# Side-chain swaps in a minibinder against a Leptospira protein

The target was the sporulation and cell division repeat protein of Leptospira interrogans, or possibly one domain of it.

Target sequence: MNSKESISGVNGDSKILYPPQAGETNYLVVVGTSDSLQAVGLGKRILMARNEFKGRIFRSSKGELYLGYFYSEEEAKEALEKIQPLNDPLFHSAKVRALKL

Starting binder sequence: QIYVRQRIYLRGTDEDGEEVEIEFELKGPANKEDRKKLKRLERINKKYRKNPSKELQKEMIRLMRELADGGLMLGSLRMRRIKKQ

Every structure and outcome here was computed, and none was confirmed by experiment.

## 1. L26F

With L26F, predicted affinity went down. Binder L26, on strand 2, had made no consistent contact with the target, and the mutant could not be docked reliably. No lost contact explained this, though the larger ring may have disturbed the binder's own packing.

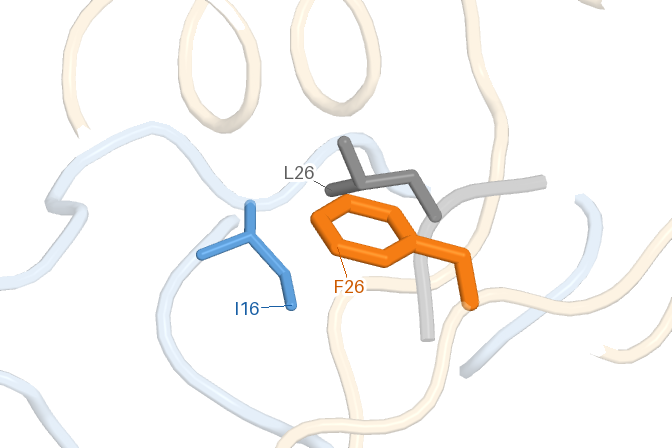
L26F near target I16, with the old side chain in gray, the new one in orange and target residues in blue. These views use one predicted model apiece and draw its polar contacts as dashes; some don't hold up in repeat predictions, and the text doesn't count them.

## 2. S76P

S76P was predicted to make the binder bind worse. The serine, on strand 3, had only grazed target R59, and the proline left the binding mode uncertain. Proline lacks an amide hydrogen and restricts the backbone, so it probably suited a strand poorly.

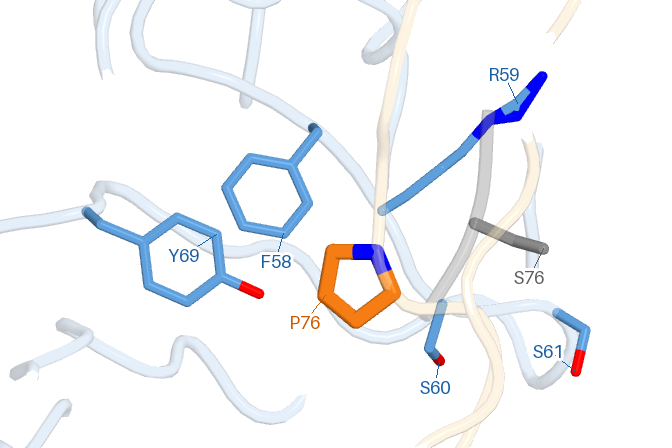
S76P, overlaid on the incumbent's pose, beside target F58, R59, S61 and Y69.

## 3. E15R+D69T+M73F

The modelled outcome of E15R+D69T+M73F was a large loss. Binder E15, in a loop, had packed against target R97 and hydrogen-bonded to the A98 backbone. On helix 2, D69 had brushed target K15, while M73 on strand 3 had rested on target S14 and K15. No dependable complex emerged. An arginine facing R97 could have been repelled, but the swaps were not tested separately.

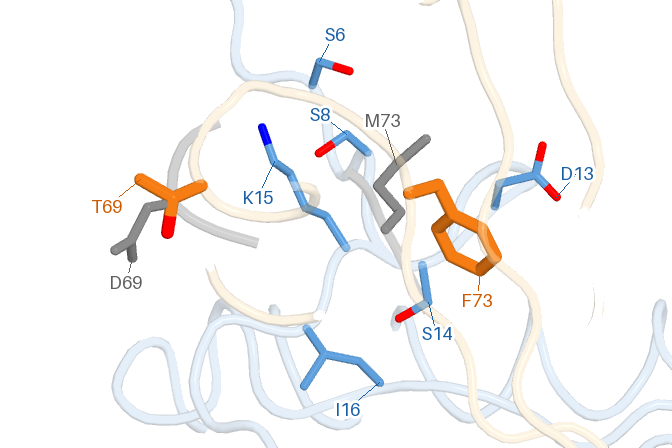
M73F and D69T with target D13, S14, K15 and I16.

## 4. T13L+L26Y

Predicted affinity fell with T13L+L26Y. Binder T13, on strand 1, had paired its backbone with that of target K100, and the mutant's placement was unresolved. Leucine can make the same backbone bond but favors strands less than threonine does. Since phenylalanine alone had also hurt at position 26, the tyrosine was an equally plausible cause.

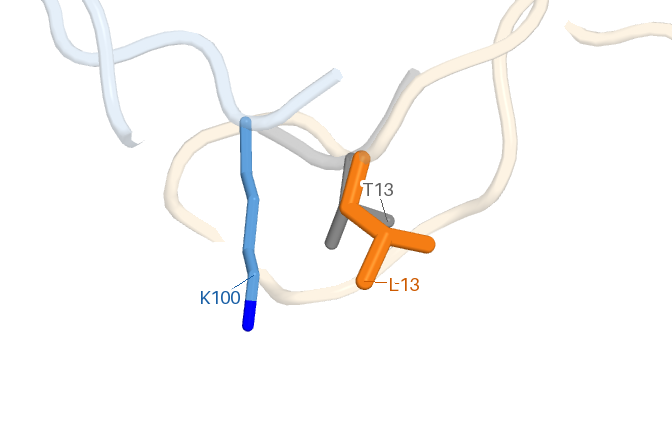
T13L next to target K100.

## 5. A68L

A68L made the binder engage the target less well in the prediction. The alanine, on helix 2, had made only glancing contact with target K15. With no trustworthy pose for the leucine, the contacts could not say why it fared worse.

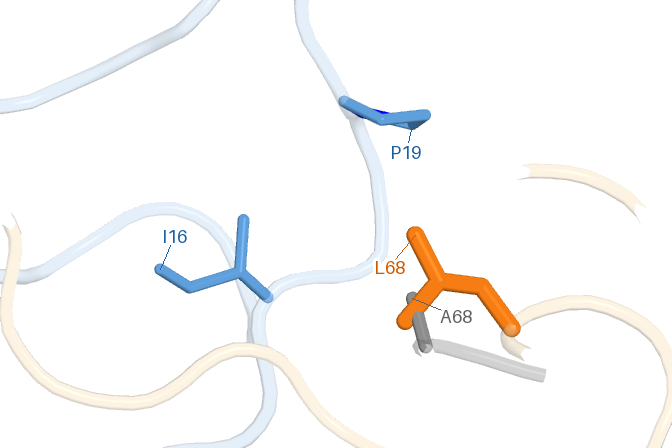
A68L with target I16 and P19.

## 6. I22F+S76L

The computed result of I22F+S76L was a large loss of binding. Binder I22, on strand 2, had packed against target L99, and S76 had lain at the edge of target R59. Both swaps added bulk, and the complex became uncertain. Crowding at either site was a possible reason.

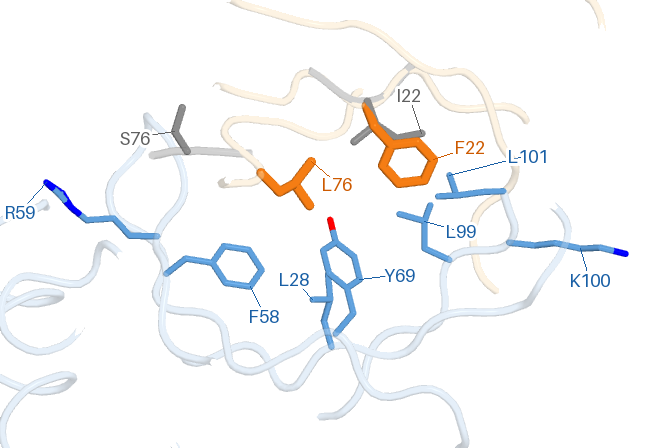
S76L and I22F, overlaid on the incumbent's pose, with target F58, R59, Y69, L99 and L101.

## 7. A68S+L77D

For A68S+L77D, predicted affinity stayed about level. Binder S68 skimmed target K15 as the alanine had, and now I16 too. On strand 3, D77 remained in loose contact with target R59, S60 and S61, gaining no salt bridge despite the nearby arginine. Neither swap was kept, so the starting design remained the incumbent.

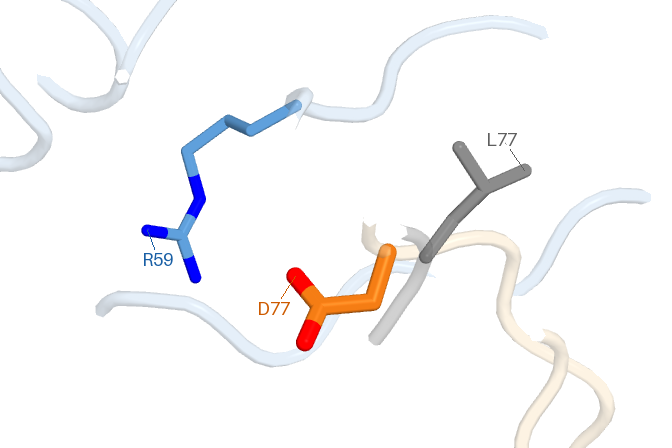
L77D near target R59, with the old binder overlaid on the new pose.

## 8. G12V+M79W

G12V+M79W was predicted to make binding much worse. Binder G12, on strand 1, had lain lightly against target K100 and L101, while M79 on strand 3 had packed on target L99. The mutant found no convincing placement. A branched valine or a rigid indole could each have held the binder off this surface.

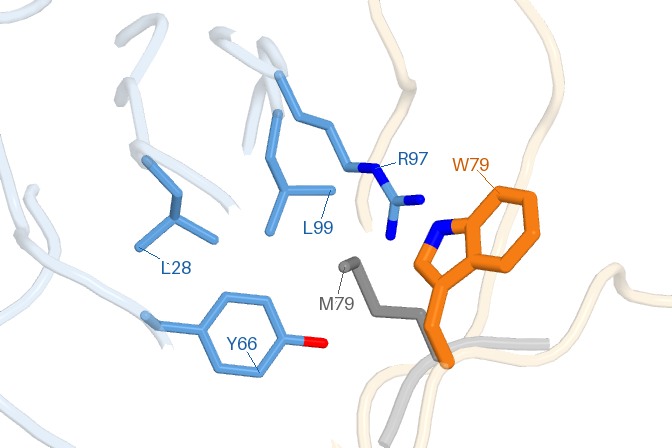
M79W, overlaid on the incumbent's pose, among target L28, Y66, R97 and L99.

## 9. I61W

The predicted outcome of I61W was a loss. The isoleucine, on helix 2, had sat against target A22 in a loop, and the tryptophan gave no reliable pose. This spot probably had room for a compact aliphatic group but not for a double ring.

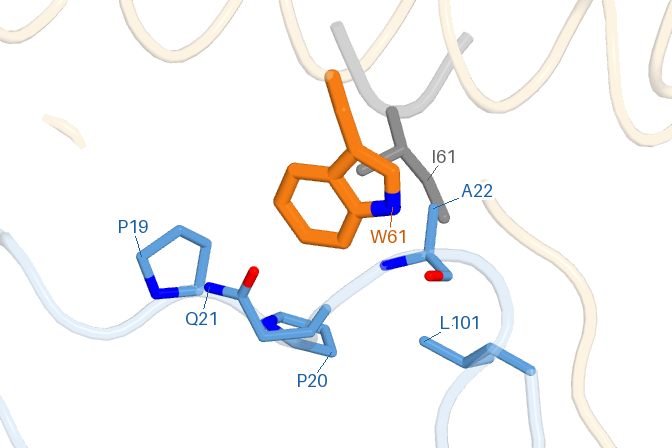
I61W beside target P19, P20, Q21, A22 and L101.

## 10. I22L+I61V+M79Q

Predicted affinity went up with I22L+I61V+M79Q, and this mutant became the incumbent. Binder L22 kept the contact with target L99 and added L101, while the smaller V61 still packed on target A22.

Position 79 changed most. Where methionine had leaned on target L99, glutamine packed against Y66 and hydrogen-bonded to Y69, and its backbone paired with target R59 and S61. An amide suits the hydroxyl of a tyrosine, and it may have helped set the strand in register, although the gain belonged to the three swaps together.

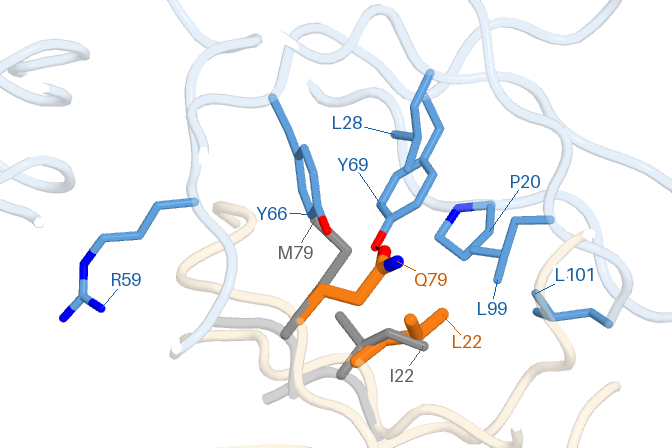
M79Q and I22L with target R59, Y66, Y69, L99 and L101, the old binder overlaid on the new pose.

## 11. L10V+D14L+R81K

L10V+D14L+R81K made the binder bind far worse in the model. On strand 1, L10 had grazed target P20 and L101, and D14 had grazed target A98 and L99. Binder R81, on strand 3, had sat near the like charge of target K62, a mismatch that lysine would not relieve. The pose became uncertain, and these marginal contacts did not explain so large a drop.

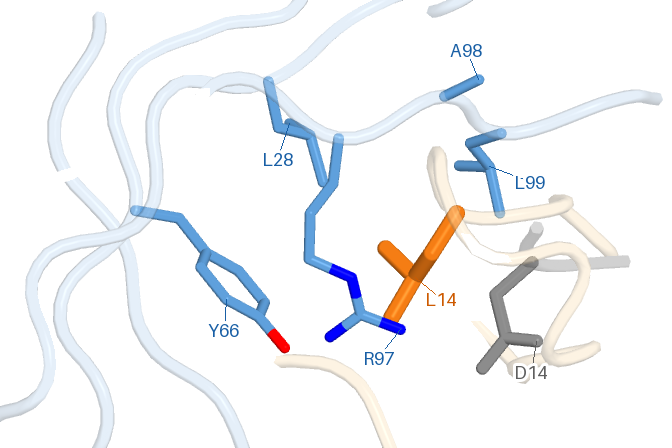
D14L, overlaid on the incumbent's pose, near target Y66, R97, A98 and L99.

## 12. F24L

The outcome of F24L for predicted engagement was a large loss. The phenylalanine, on strand 2, had packed against both target P20 and Y69, and without it no well-defined complex formed. Aromatic faces sit well against proline and tyrosine rings. Leucine kept the hydrophobicity but presumably lacked the reach and flat surface to bridge them.

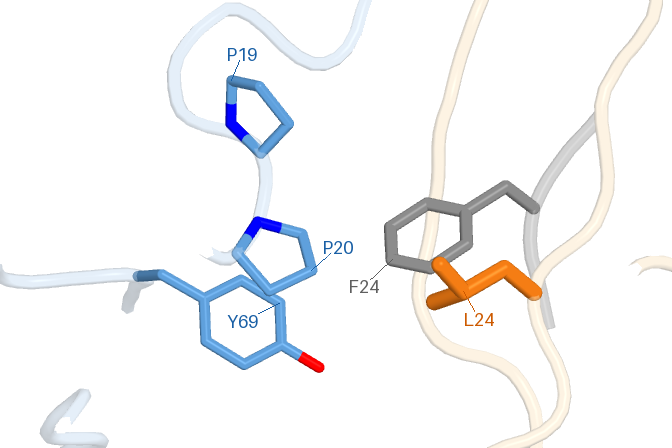
F24L with target P19, P20 and Y69.

## 13. G75Q

With G75Q, computed affinity rose, and the swap joined the incumbent. The glycine, on strand 3, had made no lasting contact, whereas glutamine hydrogen-bonded to the backbone of target G12 and S14. Those bonds may have helped, and replacing a flexible glycine could also have steadied the strand.

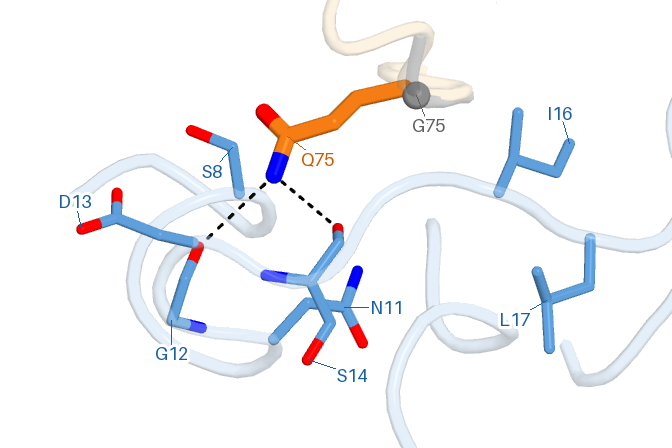
G75Q near target N11, G12, D13, S14 and I16.

## 14. G12R+A68M+R78Q

G12R+A68M+R78Q was predicted to weaken binding greatly. Binder G12 had been just touching target L99, K100 and L101, and the A68 backbone had hydrogen-bonded to target K15. Binder R78, on strand 3, had packed against target R59 despite their like charges. The mutant could not be placed with confidence. Any relief of repulsion was apparently outweighed, perhaps by the long arginine at position 12.

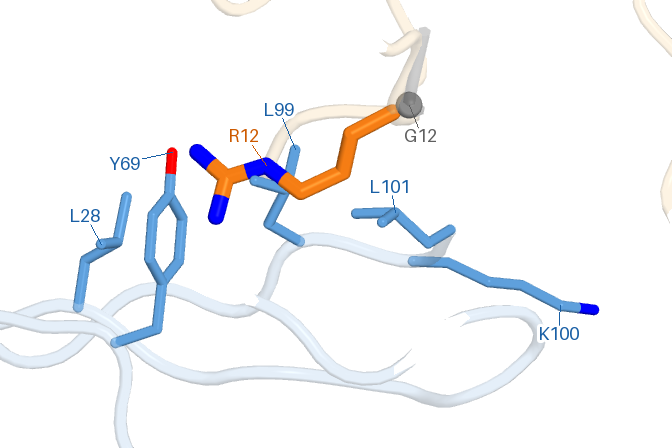
G12R, overlaid on the incumbent's pose, with target Y69, L99, K100 and L101.

## 15. L22H

The modelled effect of L22H was a large loss. The leucine had nestled against target L99 and L101, and histidine left the docking unresolved. A polar ring was probably a poor partner for two aliphatic side chains. The earlier loss with phenylalanine here, though confounded by a second swap, also fitted a preference for an aliphatic residue.

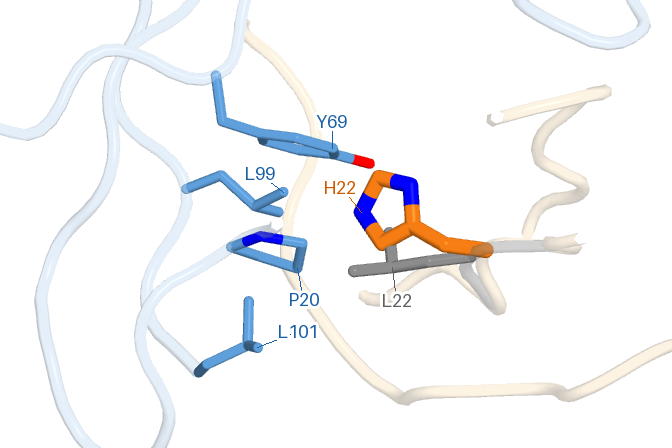
L22H, overlaid on the incumbent's pose, among target P20, Y69, L99 and L101.

## 16. E15D+Q79E

Predicted affinity declined with E15D+Q79E. The shorter D15 kept its hydrogen bonds to target A98 and its packing on R97, but lost the salt bridge that E15 made to that arginine in the incumbent. Binder E79 kept its backbone pairing and its packing on target Y66, but lost contact with F58 and moved its hydrogen bond from Y69 to Y66.

Target R97 now formed salt bridges with binder E79 and D14, releasing D16, and no longer lay close to binder R81. The new charge pairs apparently did not compensate for the lost contacts.

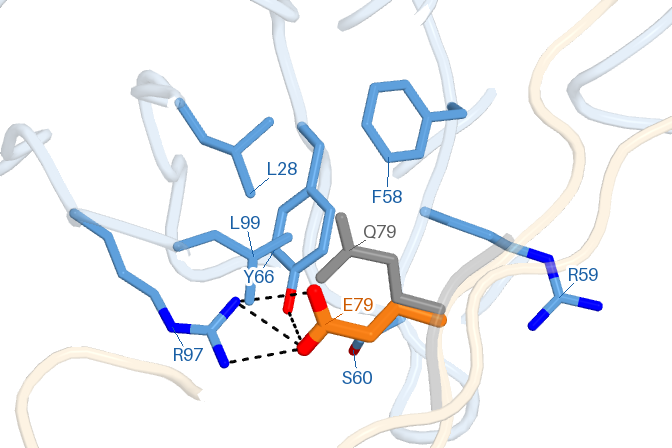
Q79E with target F58, R59, S60, Y66 and R97.

## 17. G12A+A68I

G12A+A68I was predicted to make the binder bind far better, and it became the incumbent. The new methyl at position 12 turned a glancing contact into packing on target L99 and L101. Binder I68 packed against target Y18, replacing the alanine's backbone bond to K15.

Other contacts shifted too. Binder E15 gained packing on target A98, M64 settled on target P19, and L22 traded target L101 for Y69. Binder M73 left target D13, and Q79 left target F58. Added hydrophobic contact at both swapped sites plausibly helped, but neither swap was isolated. Why leucine at 68 had hurt in the starting design remained unclear, since both its shape and its surroundings differed.

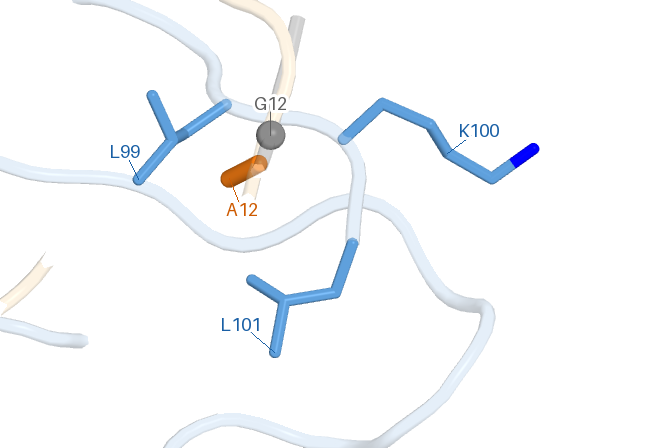
G12A against target L99, K100 and L101.

## 18. A12Y

The predicted outcome of A12Y was a large loss. Alanine had fitted against target L99 and L101, and tyrosine gave no credible pose. Together with the losses in mutants carrying valine or arginine here, this suggested room for a methyl group and little more.

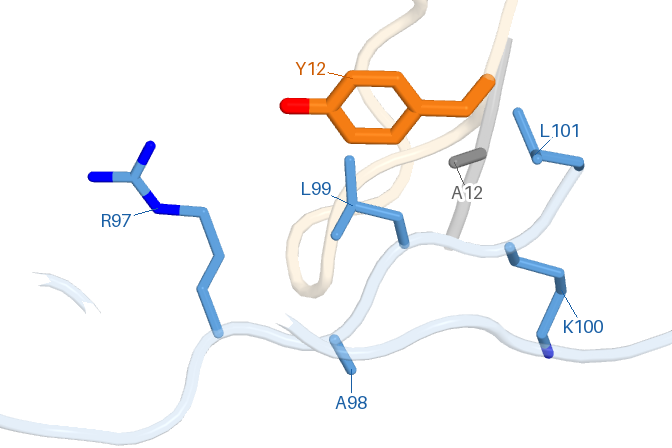
A12Y beside target R97, A98, L99, K100 and L101.

## 19. V20S

With V20S, computed affinity dropped sharply. The valine, on strand 2, had only brushed target L99, and serine made no persistent contact. Binder E15 also lost its packing and salt bridge with target R97. Valine favors strands, so it may have been bracing the hairpin that presented E15.

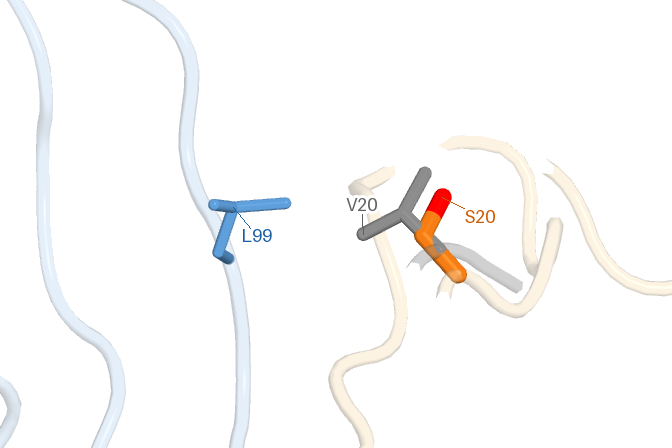
V20S near target L99.

## The best design and what this target wants

The best design was the incumbent from mutant 17, carrying G12A+I22L+I61V+A68I+G75Q+M79Q. It was predicted to bind far better than the starting design, with a confidently modelled interface.

Final binder sequence: QIYVRQRIYLRATDEDGEEVELEFELKGPANKEDRKKLKRLERINKKYRKNPSKELQKEMVRLMRELIDGGLMLQSLRQRRIKKQ

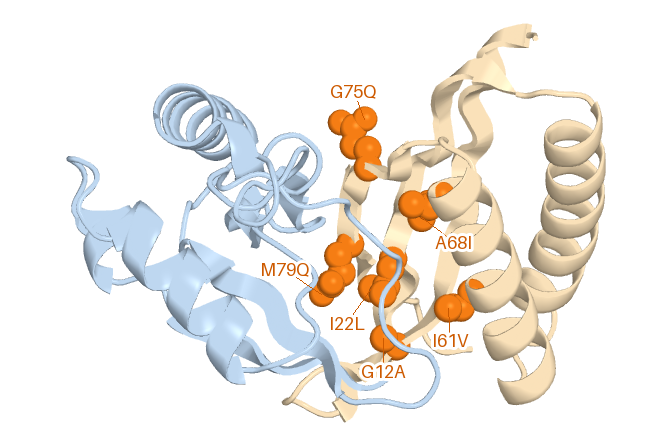
The final complex, with the target in pale blue, the binder in pale orange and the side chains that differ from the start as orange spheres.

The predictions favored snug hydrophobic packing at the center. That meant a small alanine at binder 12 against target L99 and L101, an aliphatic leucine at 22 against target Y69, and an aromatic ring at 24 spanning target P20 and Y69. Along helix 2, binder V61, M64 and I68 covered target A22, P19 and Y18 respectively, while R65 and D69 hydrogen-bonded to target Y71 and Y18. Binder L74 added packing on target L17, Y18 and P19.

Around this, the models favored backbone pairing, of binder T13 with target K100, S76 with target G55, and Q79 with target R59 and S61. The preferred polar residues were a glutamate at 15, long enough to reach target R97, and a neutral amide at 79 for target Y69. Glutamine also did better than glycine at 75, though it ended up packing on target G55, so its earlier hydrogen bonds may not have been essential.

The predictions argued against anything larger than alanine at binder 12, rings at 22, 26 or 61, leucine in place of F24, proline at 76, and serine in place of V20, even though positions 20 and 26 had little or no contact with the target.